Editing a minibinder against a four helix bundle protein

An arginine projected from one of the target's helices, and the starting binder gathered around it, with side chains reaching in from both its first and third helices. The target was a four helix bundle protein from the Bacteroidota/Chlorobiota group, possibly one domain of a larger protein, and the binder was a 65-residue minibinder. All the structures and outcomes described here were computed from models of the interface, and none was measured.

Target sequence: MNSFEDLEVWKHCRLYRIAIRETLKTFPREEKYLLIDQLARCSRSVTANIAEGHGRFHYADNLKFCRNARGSLNETLDHLICANDENIITTEKLNELRTSYENCFRLLNGYIAYLKTRLDQSKG

Starting binder sequence: RRPGETDKQLADRIDREWDASDAERSAEVFALARRLGGSSPALYSPEYQAIKDKYKAKKNAVQAQ

Predicted complex (target, then binder):
Amino acid sequence: MNSFEDLEVWKHCRLYRIAIRETLKTFPREEKYLLIDQLARCSRSVTANIAEGHGRFHYADNLKFCRNARGSLNETLDHLICANDENIITTEKLNELRTSYENCFRLLNGYIAYLKTRLDQSKG
Amino acid sequence: RRPGETDKQLADRIDREWDASDAERSAEVFALARRLGGSSPALYSPEYQAIKDKYKAKKNAVQAQ
């Protein structure tokens, strides 16, 4: 049985989560604890939802979790843009993380499309 | 589910409805930021959490079809 750890989308979203965690270490702690918490939570939610979906027997259940993962992924970018608006991260750092986000988004959409084709080939 | 709708047709409709709900969420967040004078005041407002909760519920309902 293949682990979710073998999924390219999971691996890249994990790397993105790690990059966010490293960036969060540079945030001013006392003024921005809510933003730190939200970024940490939504970045962990991405990989958690992909893993949970992979464990589901039905492709439709997997899709539900992958959509939730995509929502959390978009929230990470929204919070990173907010951090840049507040001068907590530089535009250079934001663009670096945006590139990683874009790769994750592309892989996740590809995985979702794949799962939808499996619905065509199975009875629901 | 709609009469005669296949599993893939349902999944495609759910995707469209989910995306529409997320676009609405984004528009409300931007409107909040304009009203409160920036992203930081918006992010720390109770209205931001209310928007998140509202659209989480809408997306869950969309996916429960």
């Amino acid at each position: 049985m293949n682990s979710f750890e073998d999924l390219e989308v999971w691996k890249h979203c994990r790397l993105y989560r790690i990059a966010i965690r490293e960036t969060l270490k540079t945030f001013p702690r006392e003024e921005k604890y809510l933003l730190i918490d939200q970024l940490a939570r939504c970045s962990r939610s991405v990989t958690a939802n992909i893993a949970e979906g992979h464990g589901r027997f039905h492709y439709a259940d997997n899709l539900k979790f992958c959509r939730n993962a995509r929502g959390s992924l978009n929230e990470t970018l929204d919070h990173l843009i907010c951090a840049n608006d507040e001068n907590i991260i530089t535009t250079e750092k934001l663009n670096e993380l945006r590139t990683s986000y874009e790769n994750c988004f592309r892989l996740l959409n590809g995985y979702i499309a794949y799962l939808k084709t499996r619905l065509d080939q199975s009875k629901g | 589910r709609r009469p005669g709708e296949t599993d893939k047709q349902l999944a495609d409709r759910i995707d469209r409805e989910w995306d529409a709900s997320d676009a609405e969420r984004s528009a409300e967040v931007f409107a909040l930021a304009r009203r409160l004078g920036g992203s930081s005041p918006a992010l720390y407002s109770p209205e931001y959490q209310a928007i998140k909760d509202k659209y989480k519920a809408k997306k869950n309902a969309v996916q429960a079809q």

That arginine was the target's R67. Binder helix 1 lay across it and the nearby K116, bringing A11, D12, I14, D15 and W18 to the interface. From helix 3, the binder's Q63 approached the same arginine, while helix 2 met a separate patch around the target's L34, C82 and E86. Each candidate carried one edit to the binder and was compared with the working design, meaning the best design up to that point.

1. Q63E gave a predicted binder about as good as the starting design. The glutamine, in helix 3, had rested against the target's K64 and R67 and hydrogen bonded to R67 and N68. Glutamate kept the K64 contact and formed a salt bridge with R67, but lost the bond to N68. The gain and loss may have canceled, and the edit was not kept.

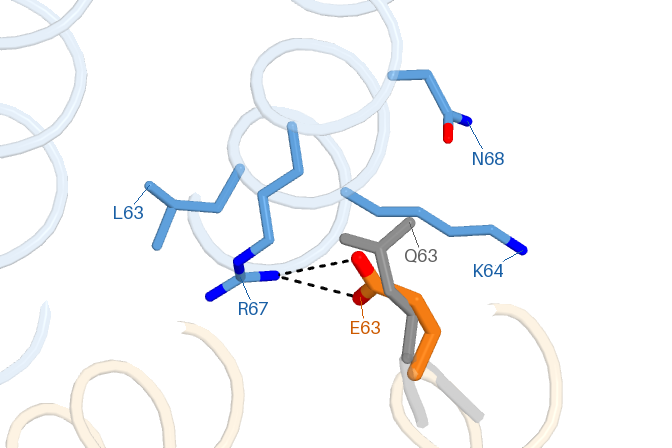
Q63E beside the target's L63, K64, R67 and N68, with the old side chain in gray, the new one in orange and target residues in blue. Each close-up shows one of several predicted models, with close polar atoms joined by dashes; the description keeps to bonds found in a majority of the models.

2. With D12A, the candidate was a much poorer predicted binder. This helix 1 aspartate had formed a salt bridge with the target's K116, which alanine's methyl group cannot do. The model no longer placed the binder with confidence, suggesting that the charge pair helped hold helix 1 in position.

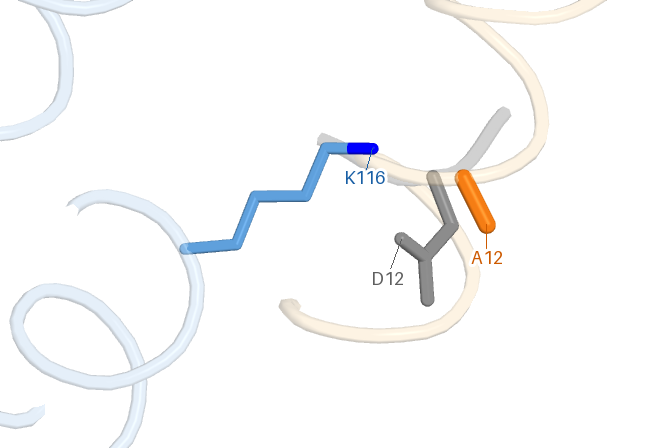
D12A and the target's K116.

3. Q63M made a poorer predicted binder. Methionine is flexible and close to glutamine in size, but it lacks the amide that had bonded to the target's R67 and N68. No reliable arrangement of the complex emerged, so the lost hydrogen bonds were a likely explanation, though one that could not be inspected.

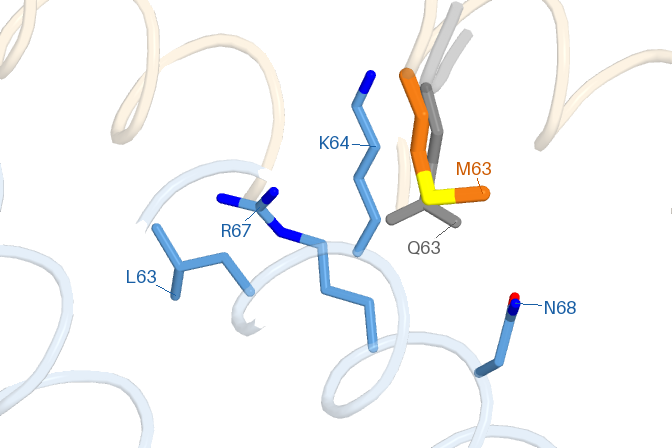
Q63M with target residues L63, K64, R67 and N68.

4. The K52L candidate was a poorer predicted binder. The lysine, in helix 3, had only grazed the target's Q38 and E75, and with leucine the binder's placement became uncertain. Such light contact explained little, although a positive charge near E75 may have been useful even without a close pairing.

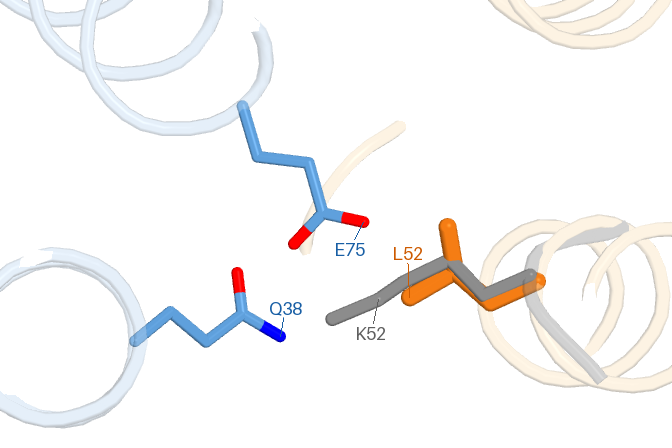
K52L near the target's Q38 and E75.

5. A11R produced a far poorer predicted binder. The helix 1 alanine had sat against the target's K116, with its backbone hydrogen bonded to R67. Arginine left the model without a dependable docking. A backbone bond requires the helix to come close, and a long side chain probably obstructed that approach, perhaps adding repulsion from the target's positive charges.

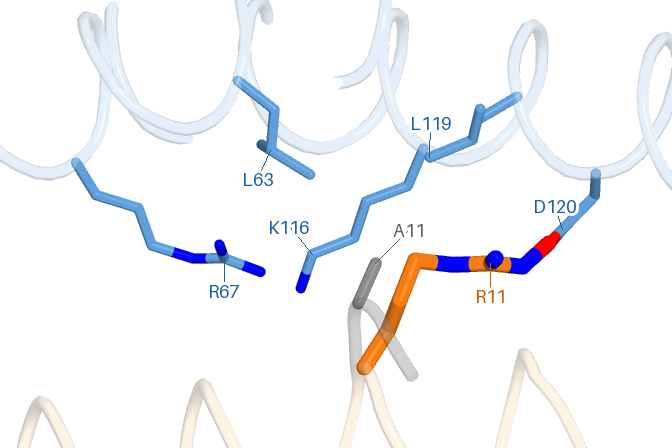
A11R among target residues L63, R67, K116, L119 and D120.

6. D12M left the design a poorer predicted binder, and its position on the target was in doubt. Methionine offered more nonpolar surface than the aspartate, but no charge to pair with the target's K116. The decline was smaller than with alanine, yet extra surface apparently could not replace the salt bridge.

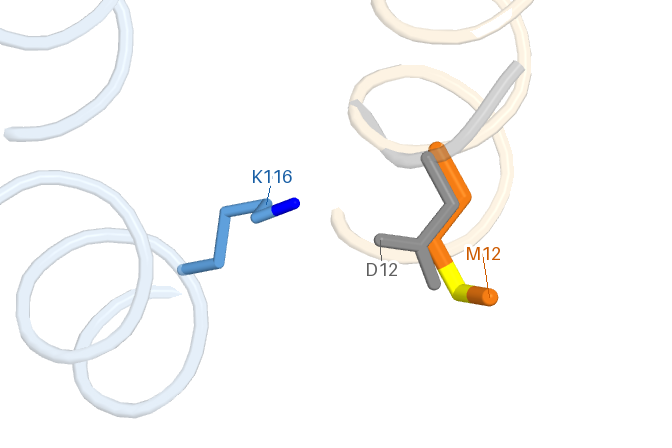
D12M next to the target's K116.

7. Q63Y was a much poorer predicted binder. Tyrosine has a hydroxyl that can hydrogen bond, but carries it at the far end of a rigid ring. The complex could not be modelled convincingly. The ring was plausibly too bulky for the place glutamine had occupied among the target's K64, R67 and N68.

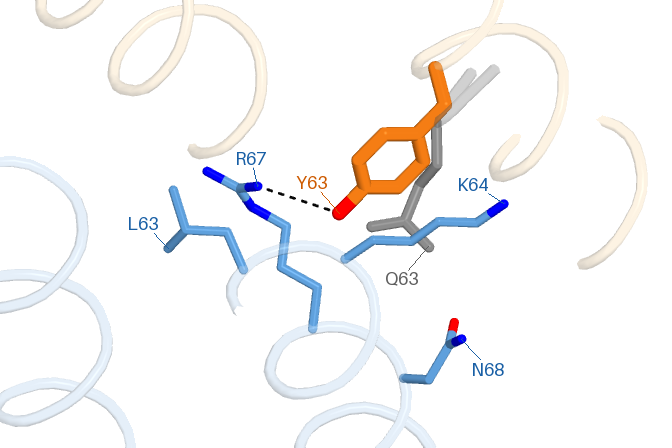
Q63Y and the target's L63, K64, R67 and N68.

8. Q63L yielded a poorer predicted binder. Leucine still leaned on the target's R67, but glutamine's hydrogen bonds and its contact with K64 were gone. Elsewhere, the binder's W18 reached the target's R70, its D22 hydrogen bonded to N74, and its R25 paired with D78. Those additions along helix 1 evidently did not make up for what was lost.

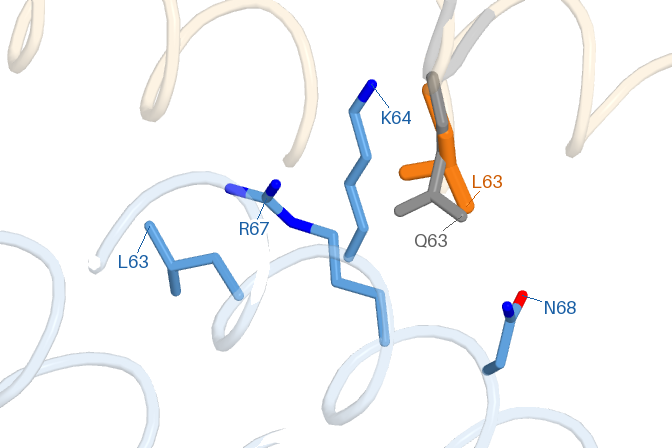
Q63L alongside target residues L63, K64, R67 and N68.

9. For D22Q, the result was a poorer predicted binder. The aspartate, farther along helix 1, had only brushed the target's N74, yet the glutamine version had no trustworthy bound position. The edit removed a negative charge and lengthened the side chain, but the contacts did not reveal why either should matter.

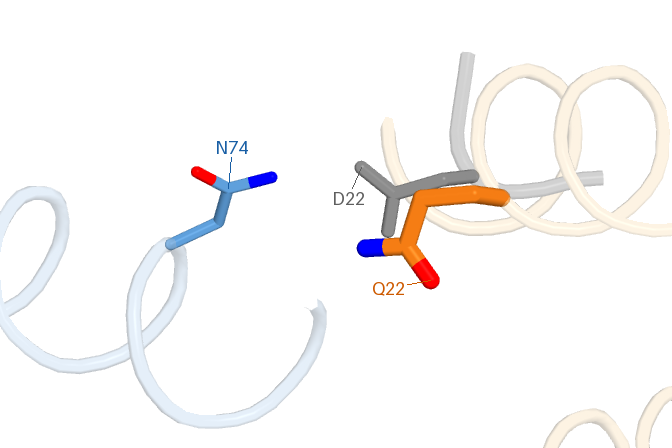
D22Q beside the target's N74.

10. Y44Q was neither a better nor a poorer predicted binder. The helix 2 tyrosine had lain against the target's L34, and glutamine did the same, although the binder's S40 lost its packing against the target's E86. An aromatic ring seemed unnecessary for this contact, but with nothing gained, the tyrosine stayed.

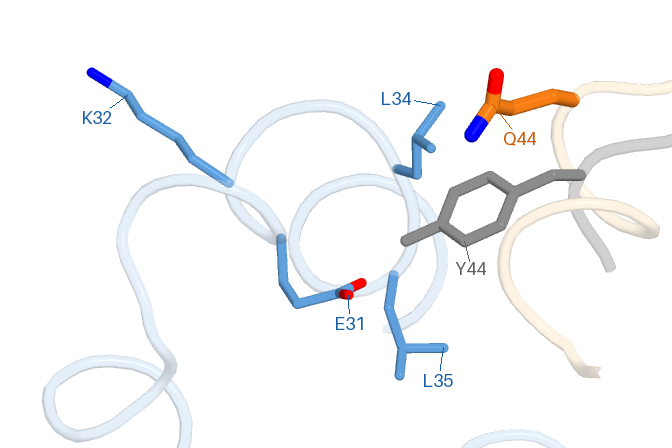
Y44Q with the target's E31, K32, L34 and L35.

11. Y44S also gave a comparable predicted binder and was not carried forward. Serine was so short that it scarcely reached the target's L34, where tyrosine had packed. Taken with the glutamine result, this suggested that the side chain at binder position 44 contributed little in the starting design.

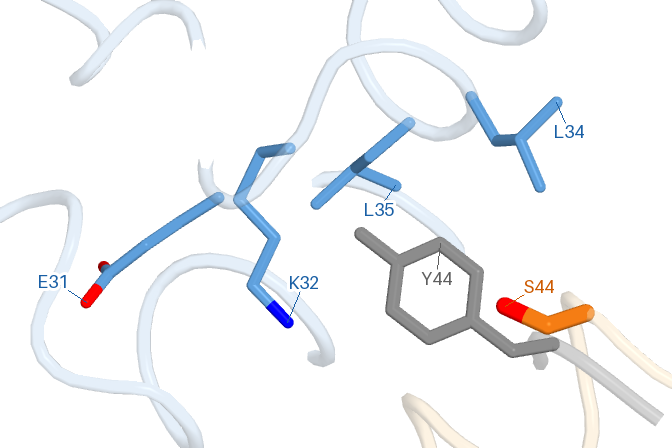
Y44S near target residues E31, K32, L34 and L35.

12. Q63I made the candidate a poorer predicted binder, with no well-defined placement. Isoleucine is branched near the backbone and cannot supply glutamine's hydrogen bonds to the target's R67 and N68. Methionine, tyrosine, leucine and isoleucine had now all fallen short where glutamate held level, pointing to a need for a slender side chain with a polar tip.

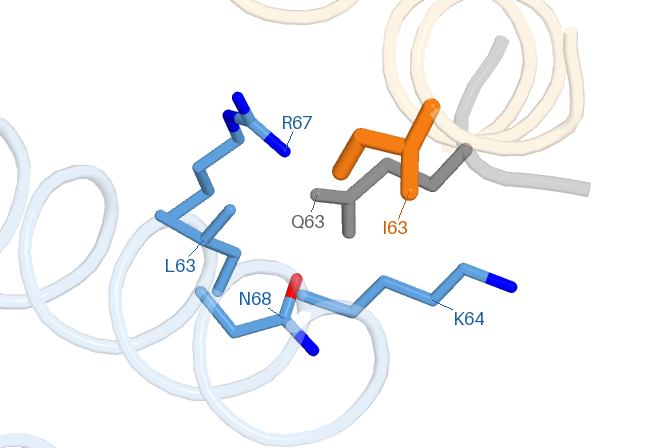
Q63I among the target's L63, K64, R67 and N68.

13. The D12Q candidate was a far poorer predicted binder, and the model could not settle how it docked. Glutamine is polar and could in principle hydrogen bond to the target's K116, but it cannot form aspartate's salt bridge. Alanine, methionine and glutamine differ in size and polarity, so their shared lack of negative charge was the simplest explanation for all three results.

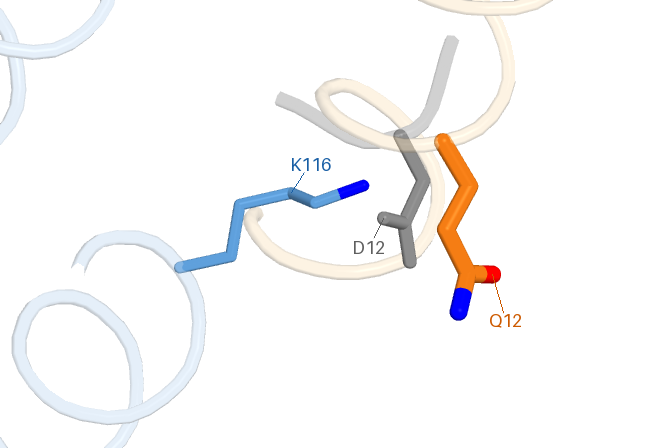
D12Q with target residue K116.

14. W18F resulted in a poorer predicted binder. The helix 1 tryptophan had covered the target's R67 and G71. A broad ring suits such a spot, since it can lie along an arginine and fill the space that glycine leaves open. Phenylalanine's smaller ring probably covered it less well, although the modelled complex was too uncertain to confirm this.

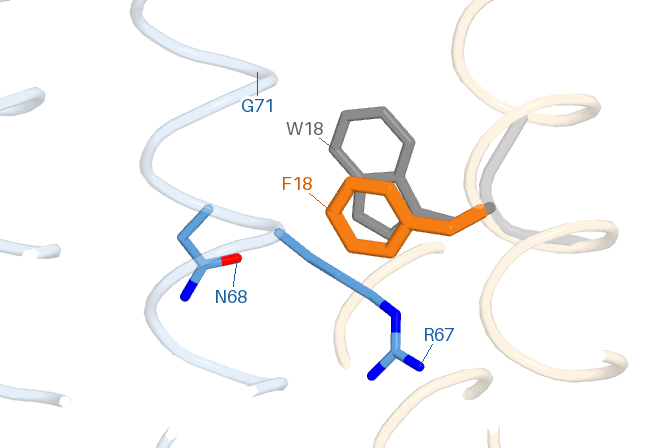
W18F by the target's R67, N68 and G71.

15. K8R gave a better predicted binder. The lysine, near the beginning of helix 1, had simply rested against the target's D120. Arginine kept that contact, formed a salt bridge with D120 and also packed against the target's K116. The charge was unchanged, so the benefit probably came from the reach and shape of the guanidinium group. This candidate became the working design.

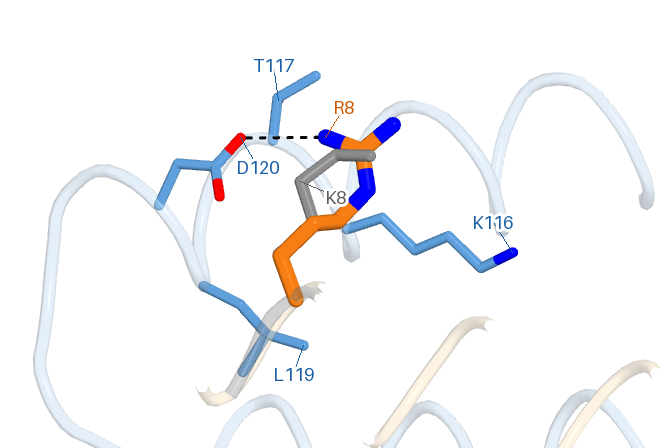
K8R and target residues K116, T117, L119 and D120.

16. D15E, made on the design carrying R8, was a much poorer predicted binder. The helix 1 aspartate had formed salt bridges with the target's R67 and K116. Glutamate, longer by one carbon, kept K116 but exchanged R67 for R70, and the backbone of the binder's A11 lost its bond to R67. The binder's D19, D22 and R25 picked up polar contacts with the target's R70, N74 and D78, respectively. The loosened hold on R67 appeared to outweigh them all.

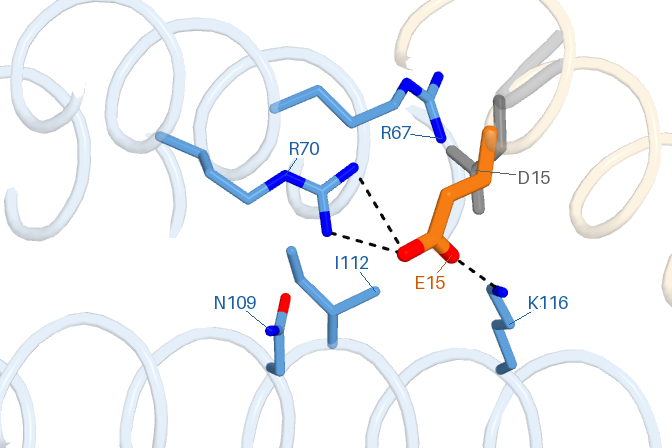
D15E amid the target's R67, R70, N109, I112 and K116.

17. With S40M, the design was a better predicted binder. The helix 2 serine had packed only against the target's E86, whereas methionine reached K32, L35 and C82 as well. The binder's S39 also gained contact with C82, and its Y44 hydrogen bonded to the backbone of the target's L34. A long, flexible, nonpolar side chain seemed to fill space that serine had left empty. M40 joined R8 in the working design.

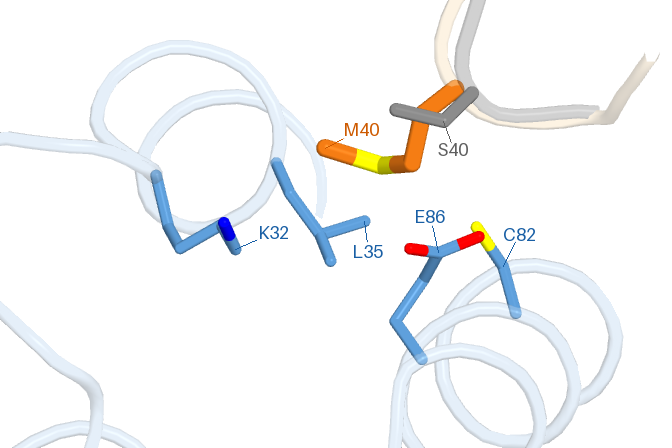
S40M with the target's K32, L35, C82 and E86.

18. A11D made a far poorer predicted binder, which could not be positioned reliably. Aspartate might have complemented the target's R67 and K116, but alanine had fitted closely there, touching K116 and bonding to R67 through its backbone. Since both a positive and a negative replacement had done badly, lack of room was a likelier explanation than the sign of the charge.

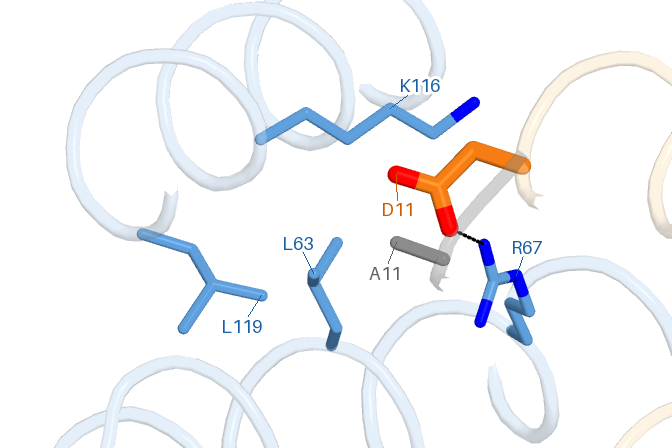
A11D beside target residues L63, R67, K116 and L119.

19. D7E left the predicted binder essentially level with the working design. The aspartate, in helix 1, had touched the target's L119 and K123 and formed a salt bridge with K123. Glutamate retained only the L119 contact. That salt bridge, at the edge of the site, apparently mattered little, and the edit was not adopted.

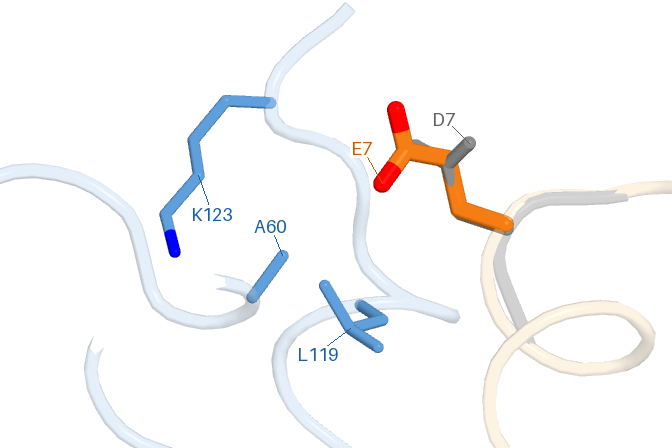
D7E near the target's A60, L119 and K123.

The best design overall was the one carrying K8R+S40M. It was a much better predicted binder than the starting design, and its interface was modelled with confidence.

Final binder sequence: RRPGETDRQLADRIDREWDASDAERSAEVFALARRLGGSMPALYSPEYQAIKDKYKAKKNAVQAQ

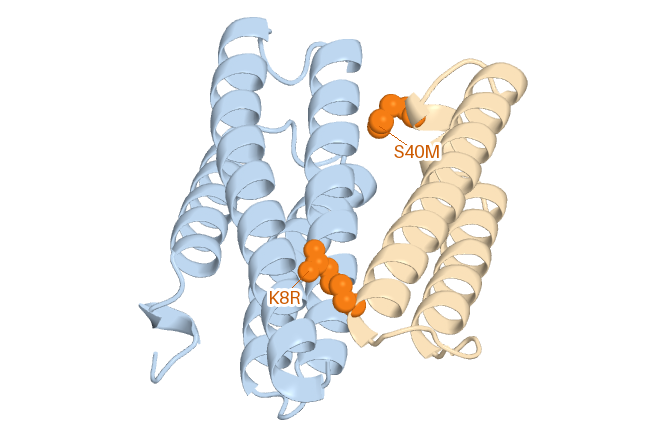
The whole final complex, with the target in pale blue, the binder in pale orange and the side chains that differ from the start as orange spheres.

The predictions favored a binder built closely around the target's R67 and K116. On binder helix 1, that meant a small alanine at 11, a negative charge at 12 for K116, the short aspartate at 15 spanning R67 and K116, and a broad tryptophan at 18 over R67 and G71. On helix 3, position 63 called for glutamine or glutamate to make polar contact with R67.

Around that core, the models preferred arginine at binder position 8 to pair with the target's D120, and methionine at 40 to fill the patch formed by the target's K32, L35, C82 and E86. They also favored keeping the binder's K52, which paired with the target's E75 in the final complex, and its D22, for reasons that remained unclear. Binder positions 7 and 44 tolerated the replacements tried.

The changes to avoid, by these predictions, were bulk at binder position 11, loss of charge at 12, extra length at 15, a smaller ring at 18, and nonpolar or aromatic side chains at 63. New contacts farther along helix 1 did not compensate for a weakened modelled hold on the target's R67.